The target is a ferrous iron transporter FeoA-like domain-containing protein from Chloroflexota.

Target sequence: MPKFTLDKMVPGESGRIIRVHGRGPVRRRLVDMGLTHGAVIEMVKTSPLGDPVEYRLRGYHLSLRKTEARTIEVELLNGSRPRREWQGHSQSVIPLGRCKTGQKVEIVRTRGGRGFNRRLRALDLRPGTVLWIIQNDFPGPLIISNSEGERLVLGKGMARHILVKPCRE

Starting binder: SSDEERRRRREIRRLIRIIIREIRRKVRRFLRRGGSGSEEDLRNLLKMIRIYLNIIYEAAVNGVKYRLLLP

Modelled complex:
């Protein structure tokens, strides 16, 4: 069975470290940084080039390369987020409020008046913005994370006016 | 720093205030249905409240920052 590793976490997810695999000075350094059994780590964001990835551990931020993060086994915390990606058979645009927990999506367009769109832009919710669905349980608000690791809580009324498509990455 | 801690507390109080206002709005809506509200409607209301309380908990205990866009 494939193990779930730190490099597979998306922005806003938290995980409990099970163990750091491997041997030698790389493993020792990761453990010395606090990546030890039972520690809680949160994925914050990726750099613009996709590597390294910024995490939060015990109140401080650290950056890990994906090659390093692959060696760190974690157990996801809080919620029933599916680990599967979209199957990729649909390119259709759907309302953000219909997206499922764990999905990565890109805003295609927004619908609404000038004031509504100004509010969205102030929250960096514009076409091209990539979002992760942290929680979308019925009933309740939608909780998302952006590429900067900021969490946003949206009412379902607002989320229906934000149209998204699956994001392959 | 004591200044940073005071700022954090003000932000958490603001978050709590906004969330309480939203919860009150939802409760009033539920109550306006009178005694005709279904058991399912009550369970849904309670689930929603639990989600909002968890947001407050995460902010207060784990320092998670939330921005809100609510009706």
């Amino acid at each position: 069975m494939p193990k779930f590793t730190l490099d597979k976490m998306v922005p806003g997810e938290s995980g409990r470290i099970i163990r750091v695999h491997g041997r030698g000075p790389v493993r020792r350094r990761l453990v010395d940084m606090g990546l030890t059994h039972g520690a809680v780590i949160e994925m914050v964001k990726t750099s613009p080039l996709g590597d390294p990835v910024e995490y939060r551990l015990r109140g401080y931020h650290l950056s890990l390369r994906k090659t390093e993060a692959r060696t760190i086994e974690v157990e996801l915390l809080n919620g029933s987020r599916p680990r599967r990606e979209w199957q990729g058979h649909s390119q259709s645009v759907i309302p953000l409020g219909r997206c499922k927990t764990g999905q990565k999506v890109e805003i295609v367009r927004t619908r609404g008046g000038r004031g509504f769109n100004r509010r969205l832009r102030a929250l960096d919710l514009r076409p091209g913005t990539v979002l992760w669905i942290i929680q979308n349980d019925f009933p309740g608000p939608l909780i998302i994370s952006n590429s900067e690791g900021e969490r946003l809580v949206l009412g379902k009324g607002m989320a229906r006016h934000i149209l998204v498509k699956p994001c392959r990455e | 720093s004591s200044d940073e801690e005071r700022r954090r507390r003000r932000e958490i109080r603001r978050l709590i205030r906004i969330i309480i206002r939203e919860i009150r709005r939802k409760v009033r809506r539920f109550l306006r249905r009178g005694g005709s509200g279904s058991e399912e409607d009550l369970r849904n209301l309670l689930k929603m409240i639990r989600i909002y309380l968890n947001i407050i908990y995460e902010a207060a205990v784990n320092g998670v920052k939330y921005r809100l866009l609510l009706p």

The structures and the effect of every change are computed predictions, not measurements.

## Round 1

The binder first receives R29E/I55V. R29, in helix 1, has no stable target contact, while I55, in helix 2, rests on target I143 and V153. Computed binding goes up, making this the current lead. V55 keeps only target V153 and E29 gains no partner, so the contacts do not explain the gain.

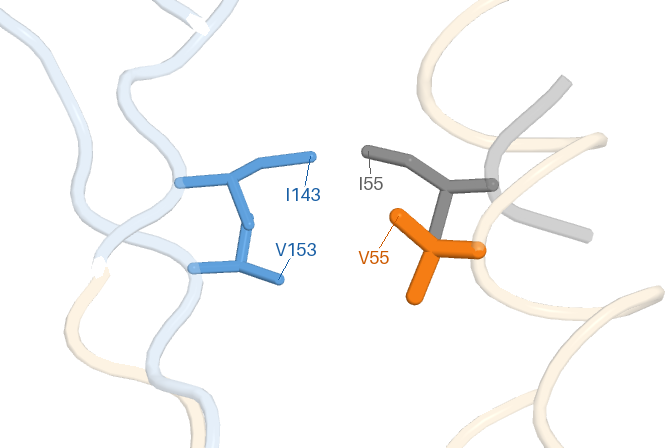
I55V beside target I143 and V153, with the old side chain gray, the new one orange and target residues blue. The close-ups each come from a single predicted structure, whose polar contacts are dashed; the text counts only contacts that most of the models share.

## Round 2

In E58Y/G63H/K65D/R67W, only K65 and R67 start with steady contacts. Both pair with the target's backbone at R151, and R67 also engages target A122, L123 and V153. The variant ranks far worse. It has no reliable placement, possibly because the changes disturb that pairing.

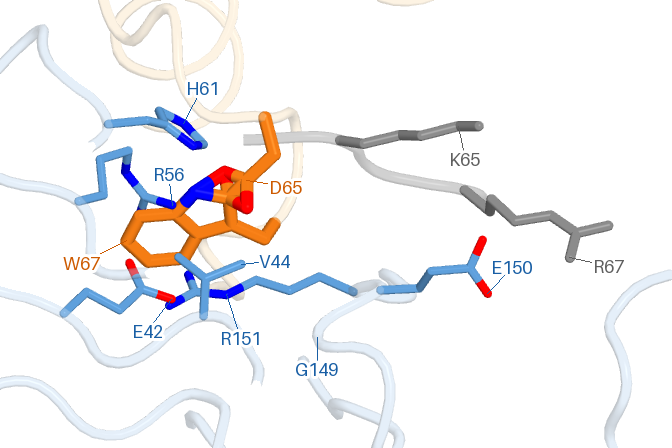
R67W/K65D overlaid on the lead's pose, near target residues including E150 and R151.

## Round 3

Y66L/L70F alters the binder's strand and tail. Y66 lies against target R151 and V153, hydrogen-bonding to the former, while L70 only grazes the target. Computed binding drops sharply, and no dependable pose emerges. Losing the tyrosine's ring and hydroxyl is a plausible cause, though L70F may contribute.

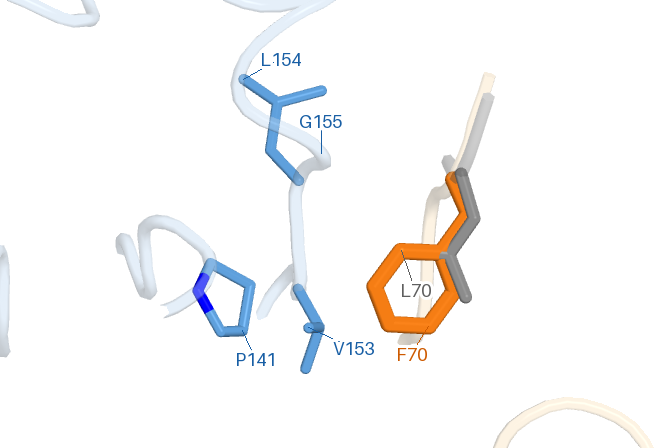
L70F overlaid on the lead's pose, near target P141 and V153 to G155.

## Round 4

E58L/P71F replaces E58, which lacks a steady partner, and terminal P71, which brushes target G155 and M158. The design ranks far worse. F71 now packs against target M158, L70 gains target V153, and L58 skims the surface. These added contacts leave the loss unexplained.

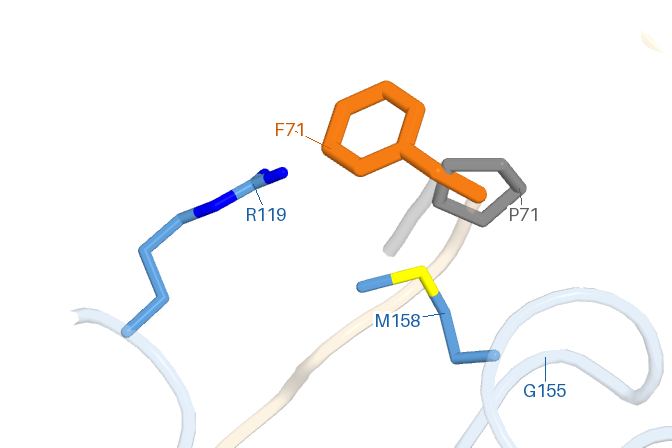
P71F with target R119, G155 and M158.

## Round 5

Next comes V61T/V64E/L68Y/L70W. Binder V64 sits on target R151 and L68 on target V153, while V61 and L70 make little or no contact. Computed binding falls steeply. The binder's position becomes uncertain, perhaps because two bulky aromatics fit poorly around the paired strand.

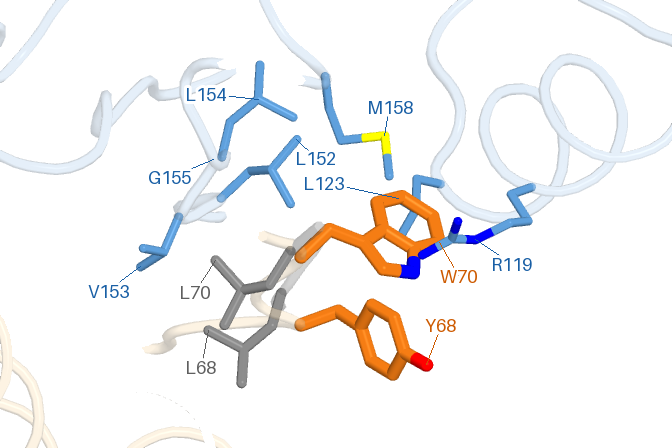
L70W/L68Y overlaid on the lead's pose, near target residues including L123, V153 and M158.

## Round 6

V55Y/Y66Q changes two binder residues covering target V153, of which Y66 also holds target R151. The result ranks far worse, without a trustworthy pose. A ring at 55 may crowd the patch, while glutamine at 66 offers less nonpolar surface.

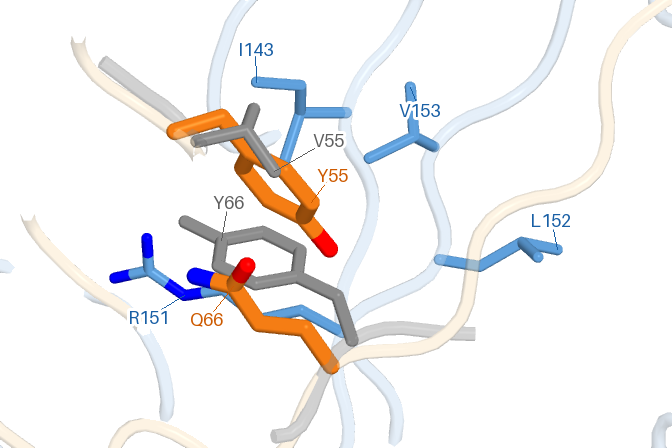
V55Y/Y66Q overlaid on the lead's pose, near target I143 and R151 to V153.

## Round 7

M48I/K65R replaces M48, which touches target G140, and K65, whose backbone bonds to target R151. This ranks better and becomes the current lead. R65 keeps the backbone bond, I48 meets target L49 and P139, and binder K26 and E29 reach the target's P48/L49 patch. The branched isoleucine may seat the helices better, but neither change is tested alone.

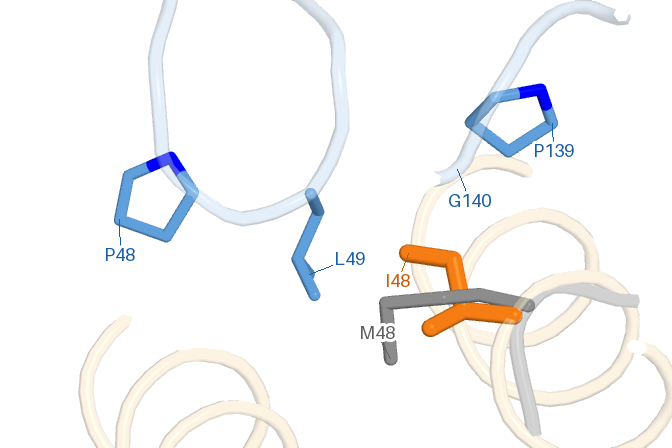
M48I with target P48, L49, P139 and G140, the old binder overlaid on the new pose.

## Round 8

E29F/I48V/I51A/R67Y spans both helices and the strand. The three helical residues touch target P48, L49, P139 and P141 between them, and R67 forms salt bridges with target D124 and E150. Computed binding is about level, so the lead stays.

Y67 loses the bridges but keeps the backbone pairing and lies against target L123 and E150. A51 scarcely reaches the target and binder R33 lets go, while F29 adds target S47 and N44 adds target F138. Gains and losses may cancel.

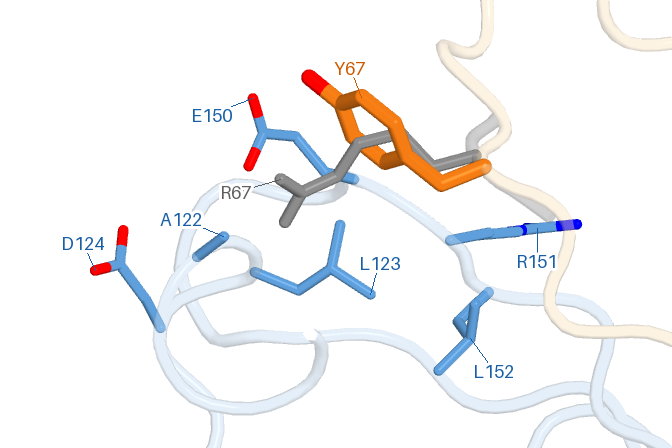
R67Y with target A122 to D124 and E150 to L152.

## Round 9

The changes are I18E/K26Q/E40Q/P71Q. I18 has no regular partner, K26 contacts target P48 and L49, E40 pairs with the charge of target R65, and P71 lightly touches target G155 and M158. Computed binding rises, and this variant takes over as the current lead.

The Q71 backbone hydrogen-bonds to target R119, while binder positions 26, 29 and 40 lose their contacts. The new bond may anchor the tail, and those helical contacts appear dispensable.

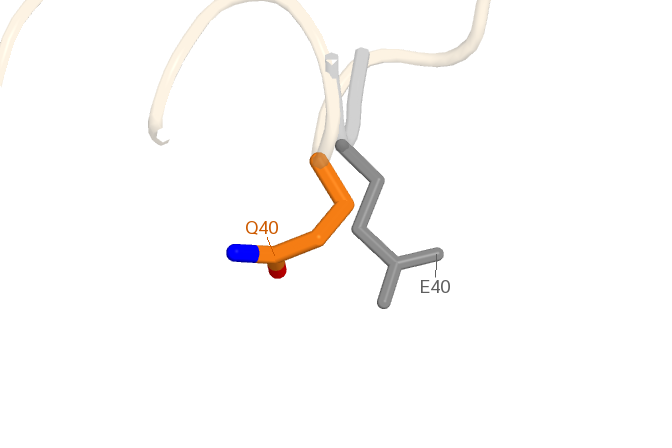
E40Q, the old binder overlaid on the new pose, with no target residue near enough to draw.

## Round 10

K47R/Y52N alters helix 2, where K47 leans on target P139 and Y52 on target P141. It ranks far worse than the lead. R47 retains its contact but N52 has none that lasts, suggesting that ring packing against the proline matters.

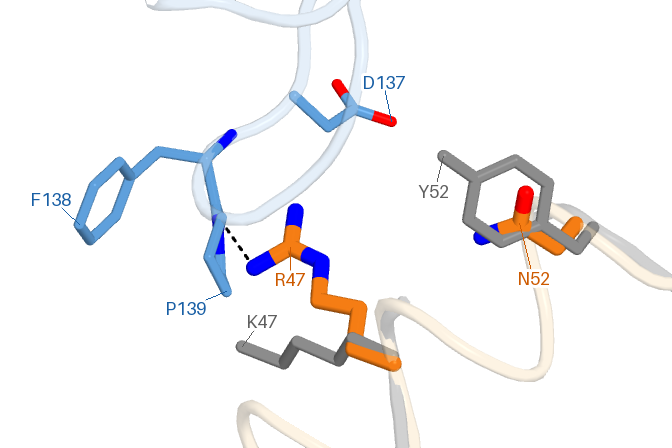
K47R/Y52N with target D137 to P139, the old binder overlaid on the new pose.

## Round 11

Y52M/R67M replaces the ring on target P141 and the arginine that bonds to target E150 and the A122 backbone. Computed binding goes down. M52 still reaches the proline, which may explain a milder loss than with asparagine. M67 keeps target L123 and the strand pairing but cannot make arginine's polar bonds.

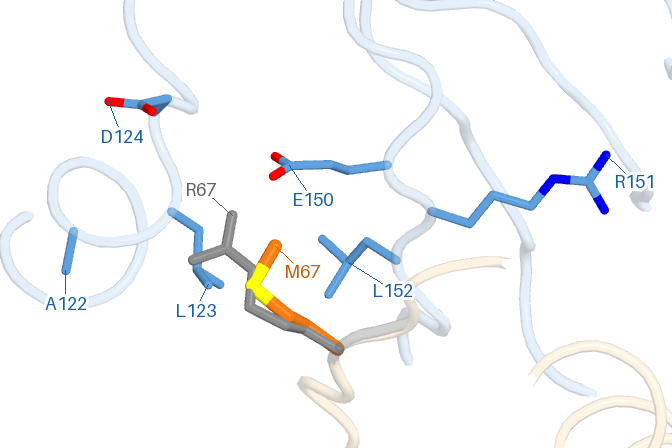
R67M with target residues including A122, L123 and E150.

## Round 12

In V61K/N62Y/L68V/L70F, the first two positions have no consistent contact, and both leucines touch target V153. The design ranks worse. V68 and F70 keep that partner and K61 and Y62 find none, so the contacts offer no clear cause.

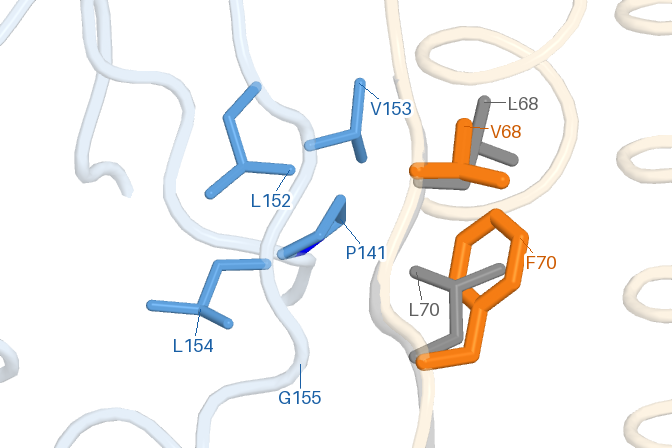
L70F/L68V with target P141 and L152 to G155.

## Round 13

R67M/L70P changes the arginine bridging to target E150 and the leucine on target V153. Computed binding declines. M67 loses the bonds to target A122 and E150, P70 only brushes target M158, and Q71 releases target R119. Proline may redirect the tail, adding to the likely cost of losing arginine.

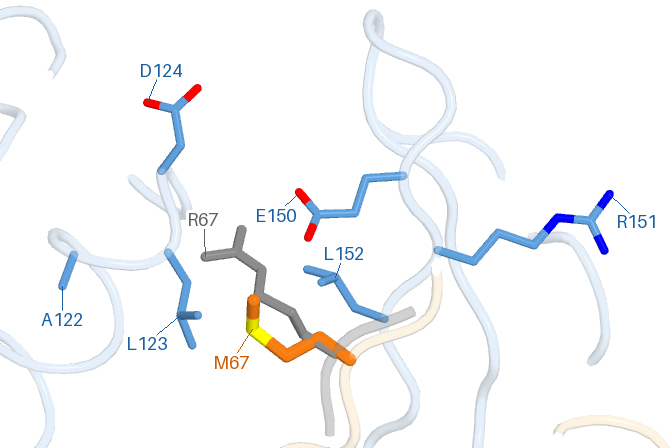
R67M with target residues including L123, E150 and L152.

## Round 14

N62D/R67E/L68Q/L69M changes the noncontacting N62 and three strand residues that together engage target A122, L123, E150, R151 and V153 to G155. It ranks far worse, and the binder cannot be placed reliably. E67 may repel target E150, and Q68 may cover target V153 poorly.

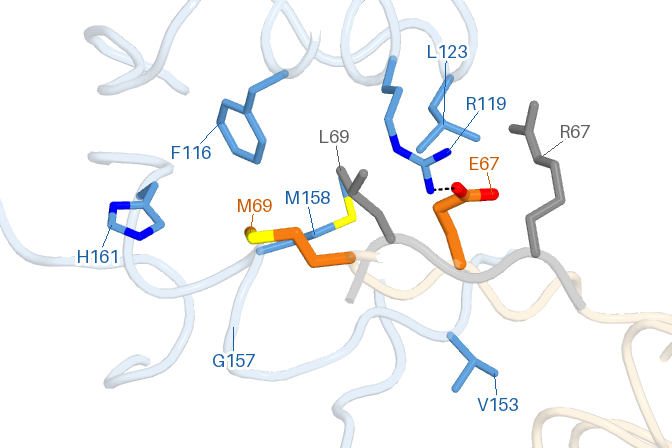
R67E/L69M with target residues including R119, L123, V153 and M158.

## Round 15

V64T/R67I replaces the valine against target R151 and the arginine bonded to target A122 and E150. Computed binding goes down by a large margin. T64 keeps its contact and the backbone pairing survives, but I67 lacks both side-chain bonds and V55 leaves target V153. A short, nonpolar residue at 67 probably suits this site poorly.

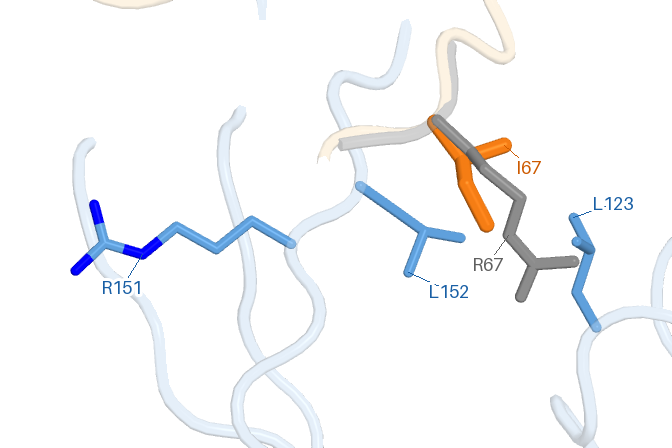
R67I with target L123, R151 and L152, the old binder overlaid on the new pose.

## Round 16

L68F/L69D swaps two strand leucines, L68 on target V153 and L69 on target L123 and L154. The variant ranks worse. The pose shifts, and D69 forms a salt bridge with target R119 but gives up target L154, while V55 loses target V153. New polar contacts seem not to repay the lost hydrophobic packing, though F68 may share the blame.

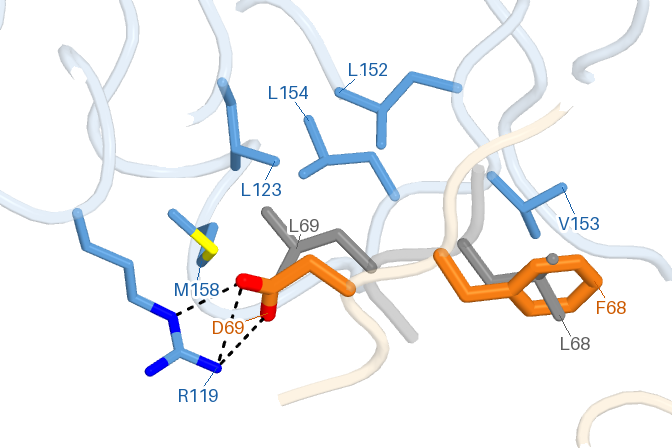
L69D/L68F with target residues including R119, L123 and L154, the old binder overlaid on the new pose.

## Round 17

V64I/R67K revisits the valine on target R151 and the arginine linked to target A122 and E150. The ranking is essentially unchanged, and the lead stays. I64 holds its contact. K67 loses the bond to target A122 but preserves the salt bridge, suggesting that target E150 is the more important partner.

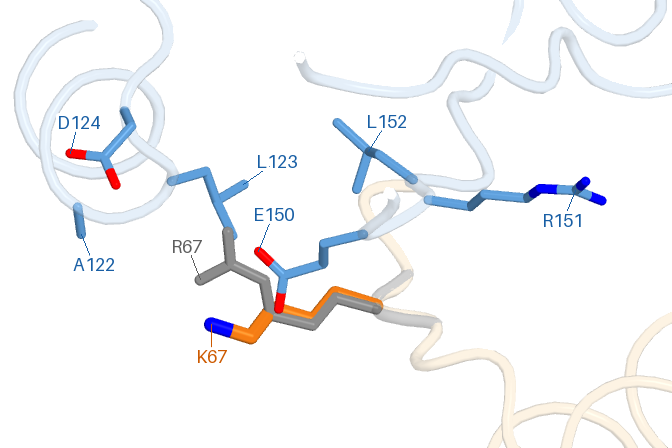
R67K with target residues including A122, L123 and E150.

## The resulting design

The best design comes from round 9 and ranks far better than the start. It carries I18E/K26Q/R29E/E40Q/M48I/I55V/K65R/P71Q.

Final binder: SSDEERRRRREIRRLIREIIREIRRQVREFLRRGGSGSEQDLRNLLKIIRIYLNVIYEAAVNGVRYRLLLQ

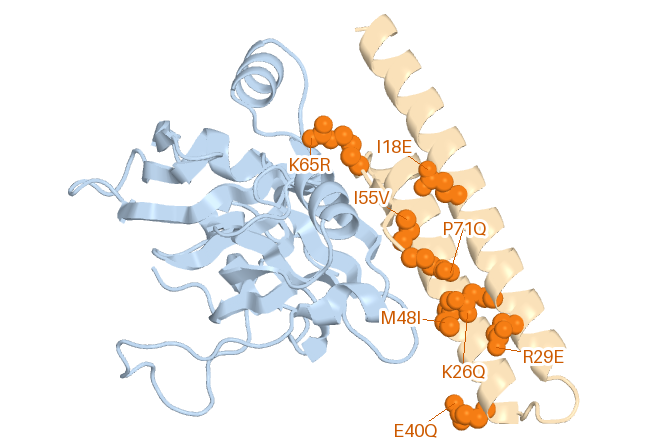
The final complex, with the target pale blue, the binder pale orange and side chains that differ from the start as orange spheres.

The predictions favor a binder whose backbone at 65, 67 and 69 pairs with target R151, V153 and G155. Because changes always come in groups, individual side-chain preferences are inferences. Position 67 appears to need a side chain reaching both target L123 and E150: arginine, lysine or, in one combination, tyrosine. Around it, the predictions favor valine or isoleucine at 64 against target R151, tyrosine at 66, and leucines at 68 to 70 over target L123, V153 and L154. Q71 adds a backbone bond to target R119.

Helix 2 supplies the rest, with N44, K47 and I48 on target P139, I51 and Y52 on target P141, and the compact V55 on target V153. Designs rank worse when their changes include removing the ring at 52 or 66, replacing the leucines at 68 to 70, or putting an acidic residue, methionine, isoleucine or tryptophan at 67.